Designing a minibinder against a LysR family transcriptional regulator

Target sequence: MEEPSSEKLEDNSNIEKLKSKISFGIKFWLEFQDKGRKNILGSGWANLLERIDETNDNKPKSLTKAAKECGYSYKYAWNILNKIKKRSGKSPIETNKGGPGGGGWVKLNDWGEYLLKTYKNLQTELEEIEEKLEKSLKID

Starting binder sequence: VKITITPDGSRIEVEAPISPDDDRYLRVVVDGADVADELAAAGITPEEIAERLARVLEAAPNQ

Structure prediction before any mutation:
């Protein structure tokens, strides 16, 4: 026996589950150096680089602010950046510590910009595949 | 550019040098196992996916 409200919620939940399955069903990450299988950039780490790359009025933000925008602690964000540096051999950022009044900042260097741009371009291609799949399965 | 696809088509690896003169490689790894049946039903082949990713890696920042 189906509850009327439960049936409607289950129908909506099933649609949302199928969309979520497609949206998160194709996973990708970047690997680097010695053709090893060390993950250097996945979706969460790319989100941090993207927040760092965003500026307000052409001014870079602090790492604390970029981390907060991702839901990360400052320590966790630094750990991500250090792992990218260790695994790829290059730091993805440059920093300034600021003076006694604060004002430190972080921004991507050329390596970080390359990694982020490449990740985003790959993401766009895979999102187009996901859209094609959704249309083929008649999910809007 | 080197493309590797598993026999069941669910995992795709595409790699290319970071630049023509760089001896370092960037590899994208794609895991589509959770939606493999849906992809097959839609006629989306792993080769199509790999070719799209290869074009991105080949077009990266030599502009």
């Amino acid at each position: 026996m189906e509850e009327p409200s439960s049936e409607k919620l289950e129908d909506n939940s099933n649609i949302e589950k199928l969309k979520s399955k497609i949206s998160f069903g194709i996973k990708f990450w970047l690997e680097f150096q010695d053709k090893g299988r060390k993950n250097i950039l996945g979706s969460g780490w790319a989100n941090l680089l993207e927040r760092i790359d965003e500026t307000n009025d052409n001014k870079p933000k602090s790492l604390t602010k970029a981390a907060k925008e991702c839901g990360y602690s400052y320590k966790y964000a630094w750990n991500i950046l250090n792992k990218i540096k260790k695994r790829s051999g290059k730091s993805p950022i440059e920093t300034n510590k600021g003076g006694p009044g604060g004002g430190g900042w972080v921004k991507l260097n050329d390596w970080g910009e390359y990694l982020l741009k490449t990740y985003k371009n790959l993401q766009t291609e895979l999102e187009e595949i996901e859209e094609k799949l959704e249309k083929s399965l008649k999910i809007d | 550019v080197k493309i590797t696809i598993t026999p069941d088509g669910s995992r795709i690896e595409v790699e290319a040098p970071i630049s023509p003169d760089d001896d370092r490689y960037l590899r994208v790894v794609v895991d589509g196992a959770d939606v493999a049946d849906e992809l097959a039903a839609a006629g989306i082949t792993p080769e199509e996916i790999a070719e799209r990713l290869a074009r991105v890696l080949e077009a990266a920042p030599n502009q």

All structures and binding effects described here are computed predictions, not measurements.

1. If we swap in R27→W and V56→N, does the binder hold the target any differently? Prediction: Yes, it loses some hold. Binder W27 gains a hydrogen bond to target Q33 but gives up the salt bridge to target E31. Binder N56 puts a polar amide against hydrophobic target L122, where valine may fit better. Either mutation could be responsible.

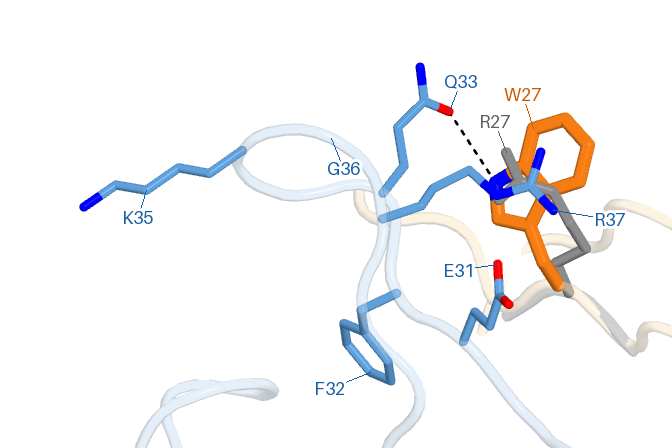
R27→W near target E31, Q33 and R37, with the old side chain gray, the new one orange and target residues blue. Here and below, any dashes link polar atoms that lie close in one sampled model; the text counts only contacts that most of the models share.

2. What happens when the starting binder carries Y25→D and E38→Y? Prediction: Binding probably stays level. On the binder's third strand, D25 gains a backbone hydrogen bond with target Q33. In its first helix, Y38 trades a salt bridge to target K21 for contact with target F24. These changes may offset one another, and neither mutation is kept.

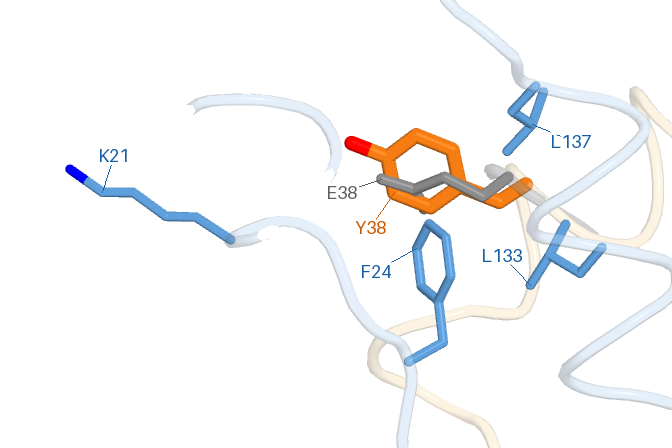
E38→Y beside target K21, F24, L133 and L137.

3. Do E13→N, E15→D and R27→Y make a better or a worse binder? Prediction: A worse binder. Binder N13 has a hydrogen bond to target R37 in place of a salt bridge, and binder Y27 cannot pair charges with target E31. Position 15 has no lasting contact either way, so the missing charge pairs are the likelier cause.

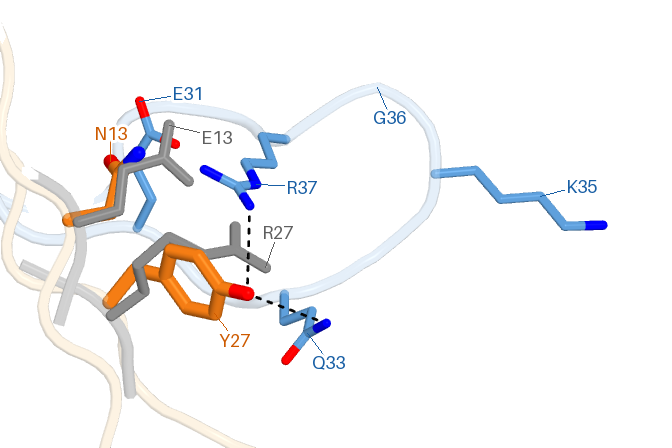
R27→Y and E13→N near target E31, Q33 and R37.

4. Is the design with R24→E and D34→E better, worse or a tie? Prediction: Better. In a binder loop, R24 sits near the like charge of target K90. Glutamate turns this into a salt bridge while still touching target F32, which plausibly explains the gain. Binder residue 34 only grazes the target before and after, though its effect is not isolated. Both mutations carry forward.

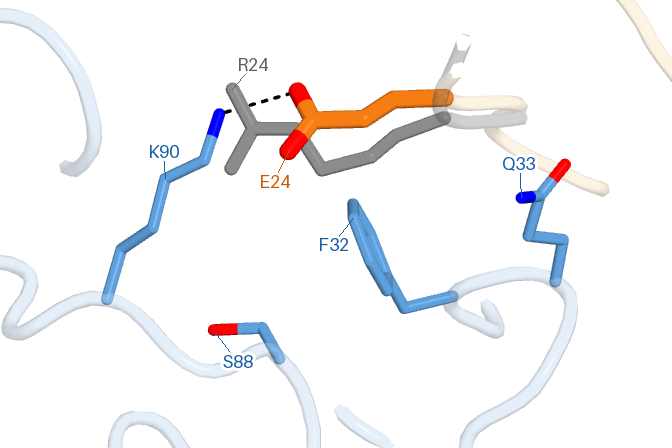
R24→E among target F32, Q33, S88 and K90.

5. Does adding V28→L and E38→L change the binder's hold? Prediction: Yes, it holds far less well. No reliable bound arrangement emerges. Binder V28 nestles among target F28, L30 and L122, where leucine may be too long. Leucine at 38 also lacks the charge that pairs with target K21.

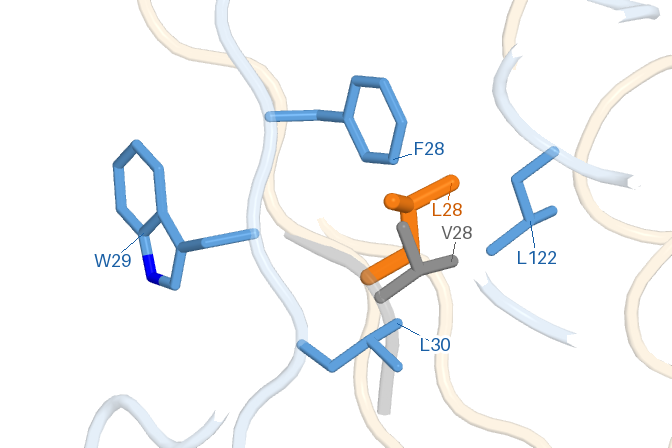
V28→L beside target F28, W29, L30 and L122.

6. What happens to binding with Y25→H, D31→W and I44→E? Prediction: It probably deteriorates sharply. Binder residues 25 and 31 keep their backbone pairing with target Q33 and K27. Binder E44 gains a salt bridge to target K132 but loses isoleucine's contact with target L133. Charge in this hydrophobic patch may be costly, though contacts also shift at binder V35.

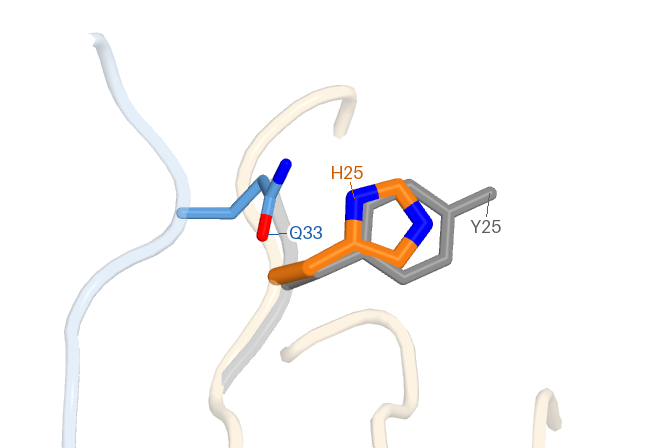
Y25→H next to target Q33.

7. Would V28→W, V56→L and Q63→W give a better or a worse binder? Prediction: A much worse binder. Its placement on the target becomes uncertain. Both original valines touch target L122, so larger side chains may crowd the interface. The binder's terminal Q63 has no stable contact to lose.

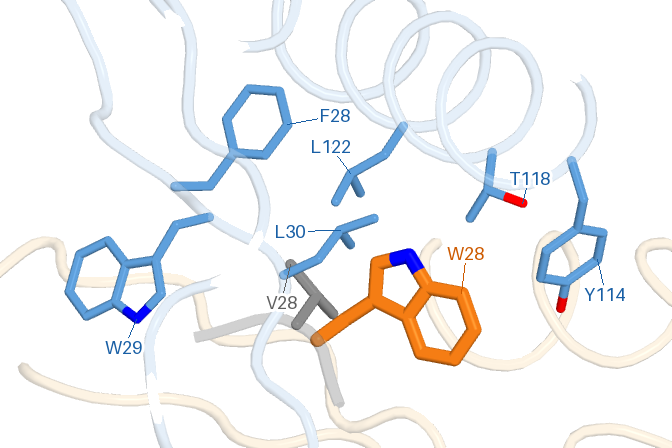
V28→W among target F28, L30, Y114, T118 and L122.

8. Which tag fits R27→H with D31→Y: better, worse or tie? Prediction: Worse, by a wide margin. Histidine gives up the dependable positive charge facing target E31, and tyrosine adds bulk where binder D31 meets target K27 and W29. Either might upset the strand pairing, but the modelled complex is too uncertain to tell.

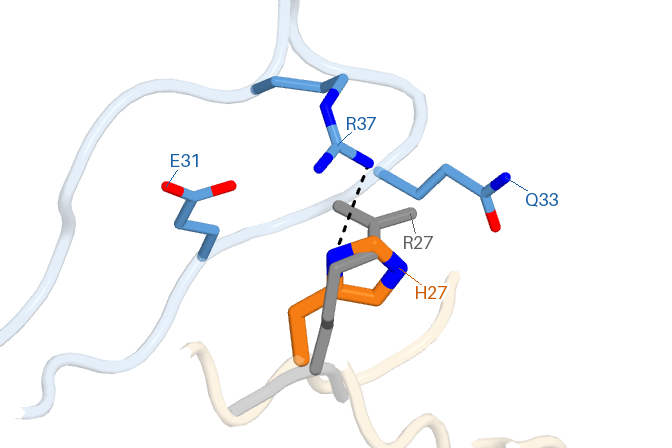
R27→H near target E31, Q33 and R37.

9. With E15→Y, E38→M and E48→W swapped in, does the binder hold on differently? Prediction: Yes, it loses much of its hold. The original E38 and E48 form salt bridges with target K21 and K132, while binder E15 only brushes target Q33. Removing those charges may matter, but there is no dependable structure to show the new contacts.

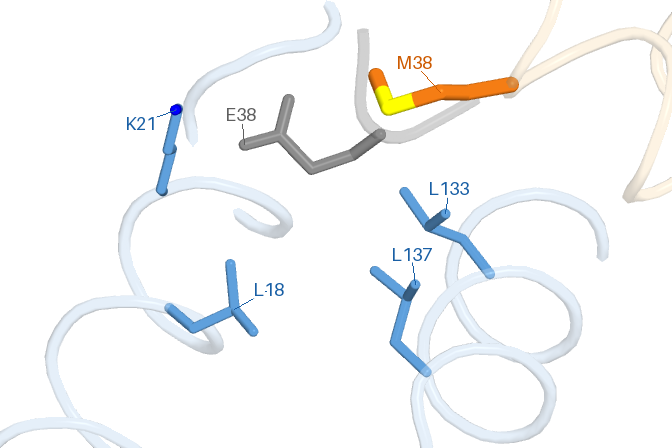
E38→M overlaid on the earlier design's pose, near target L18, K21, L133 and L137.

10. How does binding respond to E24→K and R27→P? Prediction: It probably falls steeply. The salt bridges to target K90 and E31 both disappear, a likely source of the loss. Binder P27 keeps a backbone hydrogen bond with target E31, although proline has no amide hydrogen and generally suits strands poorly.

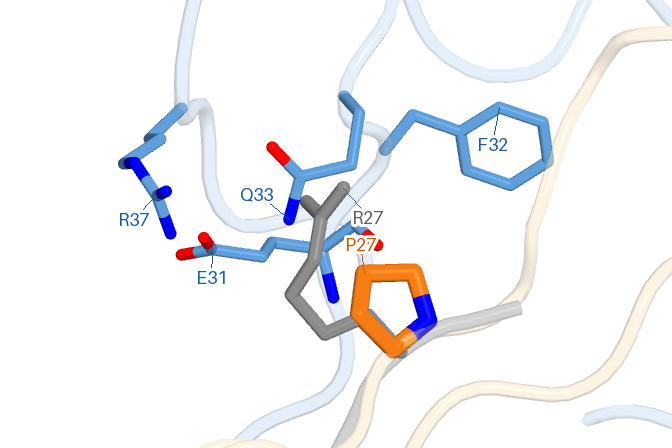
R27→P beside target E31, F32, Q33 and R37.

11. Do Y25→T, G32→L and P61→A turn this into a better or a worse binder? Prediction: A better binder. Binder T25, a good strand former, keeps the backbone pairing with target Q33. Loop residue L32 reaches target I26, which glycine does not, and binder V30 now meets target L126. Binder residue 61 remains at the fringe. The added hydrophobic contact may help, but no single mutation can be credited. All three join the best design so far.

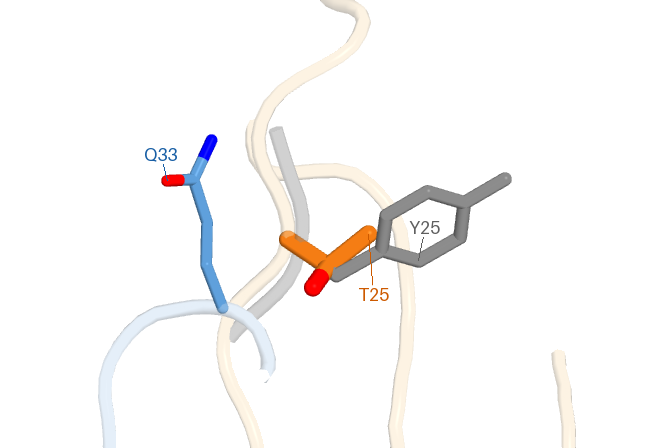
Y25→T next to target Q33.

12. Better, worse or tie for A36→V, E38→P and A41→R? Prediction: Tie. In the binder's first helix, positions 36 and 41 make no consistent target contact before or after. Position 38 exchanges target L137 for F24, apparently an even trade. These mutations are not kept.

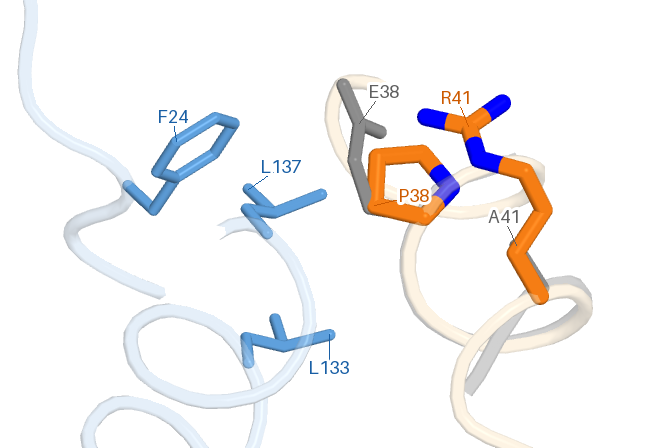
E38→P and A41→R with target F24, L133 and L137.

13. If we introduce V28→R and V56→E, does the hold change? Prediction: Yes, it weakens greatly. The binder cannot be placed with confidence. Both mutations put charges where valines rest against target L122, and burying charge there is probably unfavorable. Binder E56 could also repel target E125.

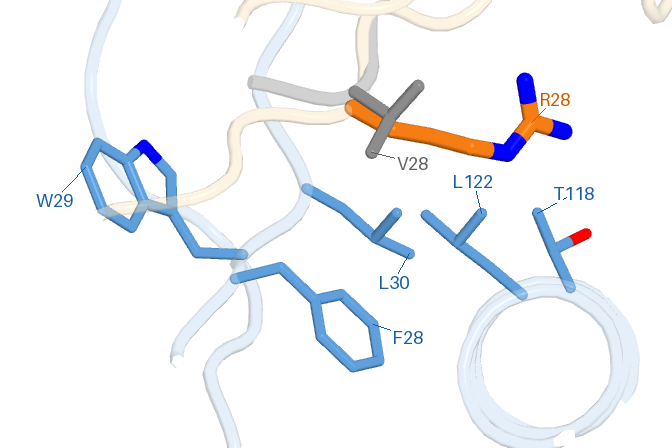
V28→R among target F28, L30, T118 and L122.

14. What happens when the binder carries L26→K and R52→V? Prediction: Binding probably deteriorates badly. Binder K26 hydrogen-bonds to target Y114 but abandons leucine's contact with target L30, and neighboring binder T25 loses its backbone pairing. In the binder's second helix, V52 forfeits salt bridges to target E125 and E128. Both sites may contribute.

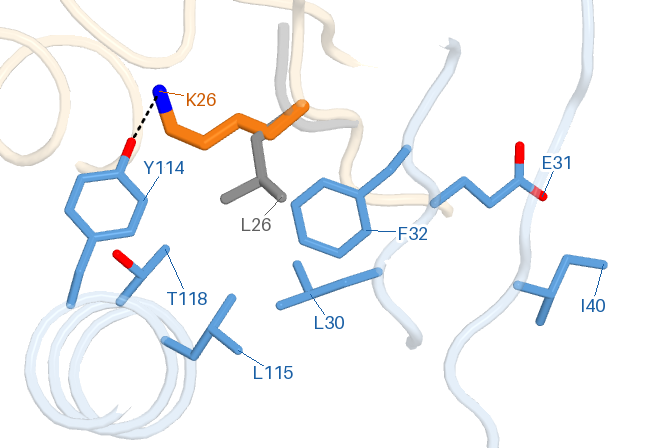
L26→K near target L30, F32 and Y114.

15. Is a binder with T25→N, V35→L and V56→H better or worse? Prediction: Worse. Binder N25 keeps its backbone bond to target Q33. Binder L35 gains contact with target F24 and I26, while binder L32 loses the latter. Binder H56 hydrogen-bonds to target E125 but no longer rests on target N121 and L122, a loss that may outweigh the gains.

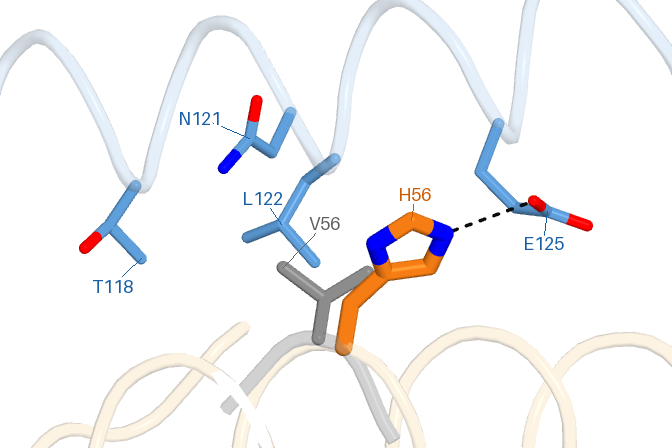
V56→H beside target T118, N121, L122 and E125.

16. How would you tag I18→W, T25→I and D31→Q: better, worse or tie? Prediction: Far worse. Binder I18 fits against target F32, W111 and Y114, where tryptophan may be too bulky. The other two positions pair with the target's backbone. Without a trustworthy bound structure, the cause stays open.

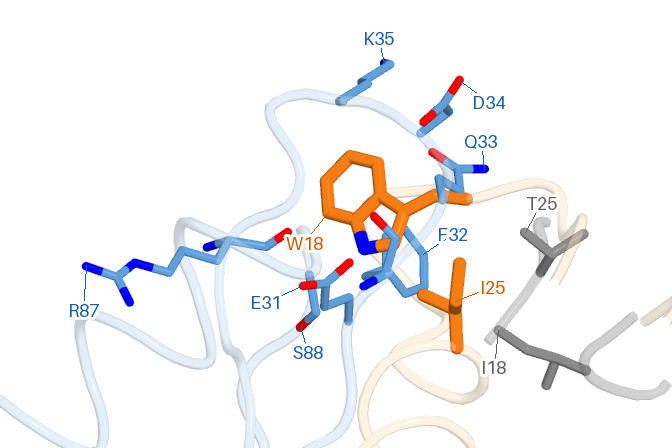
I18→W and T25→I overlaid on the earlier design's pose, near target E31, F32, Q33 and S88.

The best design overall is design 11, which is predicted to bind better than the start and carries R24→E, Y25→T, G32→L, D34→E and P61→A.

Final sequence: VKITITPDGSRIEVEAPISPDDDETLRVVVDLAEVADELAAAGITPEEIAERLARVLEAAANQ

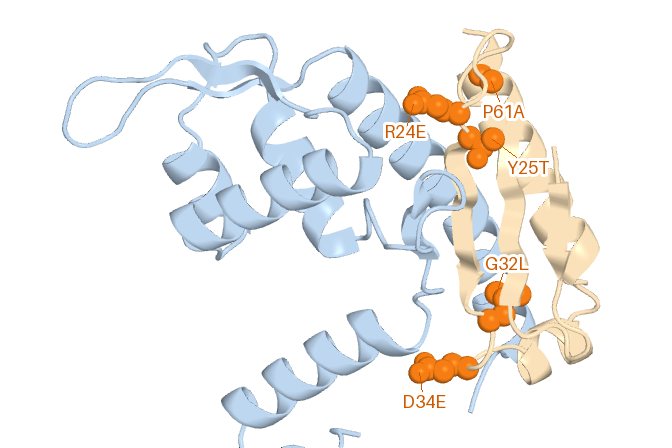
The final complex, with the target pale blue, the binder pale orange and side chains that differ from the start as orange spheres.

What does this target want from a binder? The predictions favor a strand whose positions 25, 27, 29 and 31 pair with the backbone of target Q33, E31, W29 and K27. Around it, they favor aliphatic binder side chains: I18, L26 and I44, compact valines at 28 and 56 against target L122, and possibly leucine at 32. They also favor complementary charges, with binder E13 facing target R37, E24 facing target K90, R27 facing target E31, and R52 facing target E125 and E128.

Binder positions 25 and 38 tolerate some variety. The predictions argue against bulk or polarity at 28 and 56, charge at 26 and 44, and replacing R27 or D31. Because every design changes several residues together, each of these preferences remains an inference.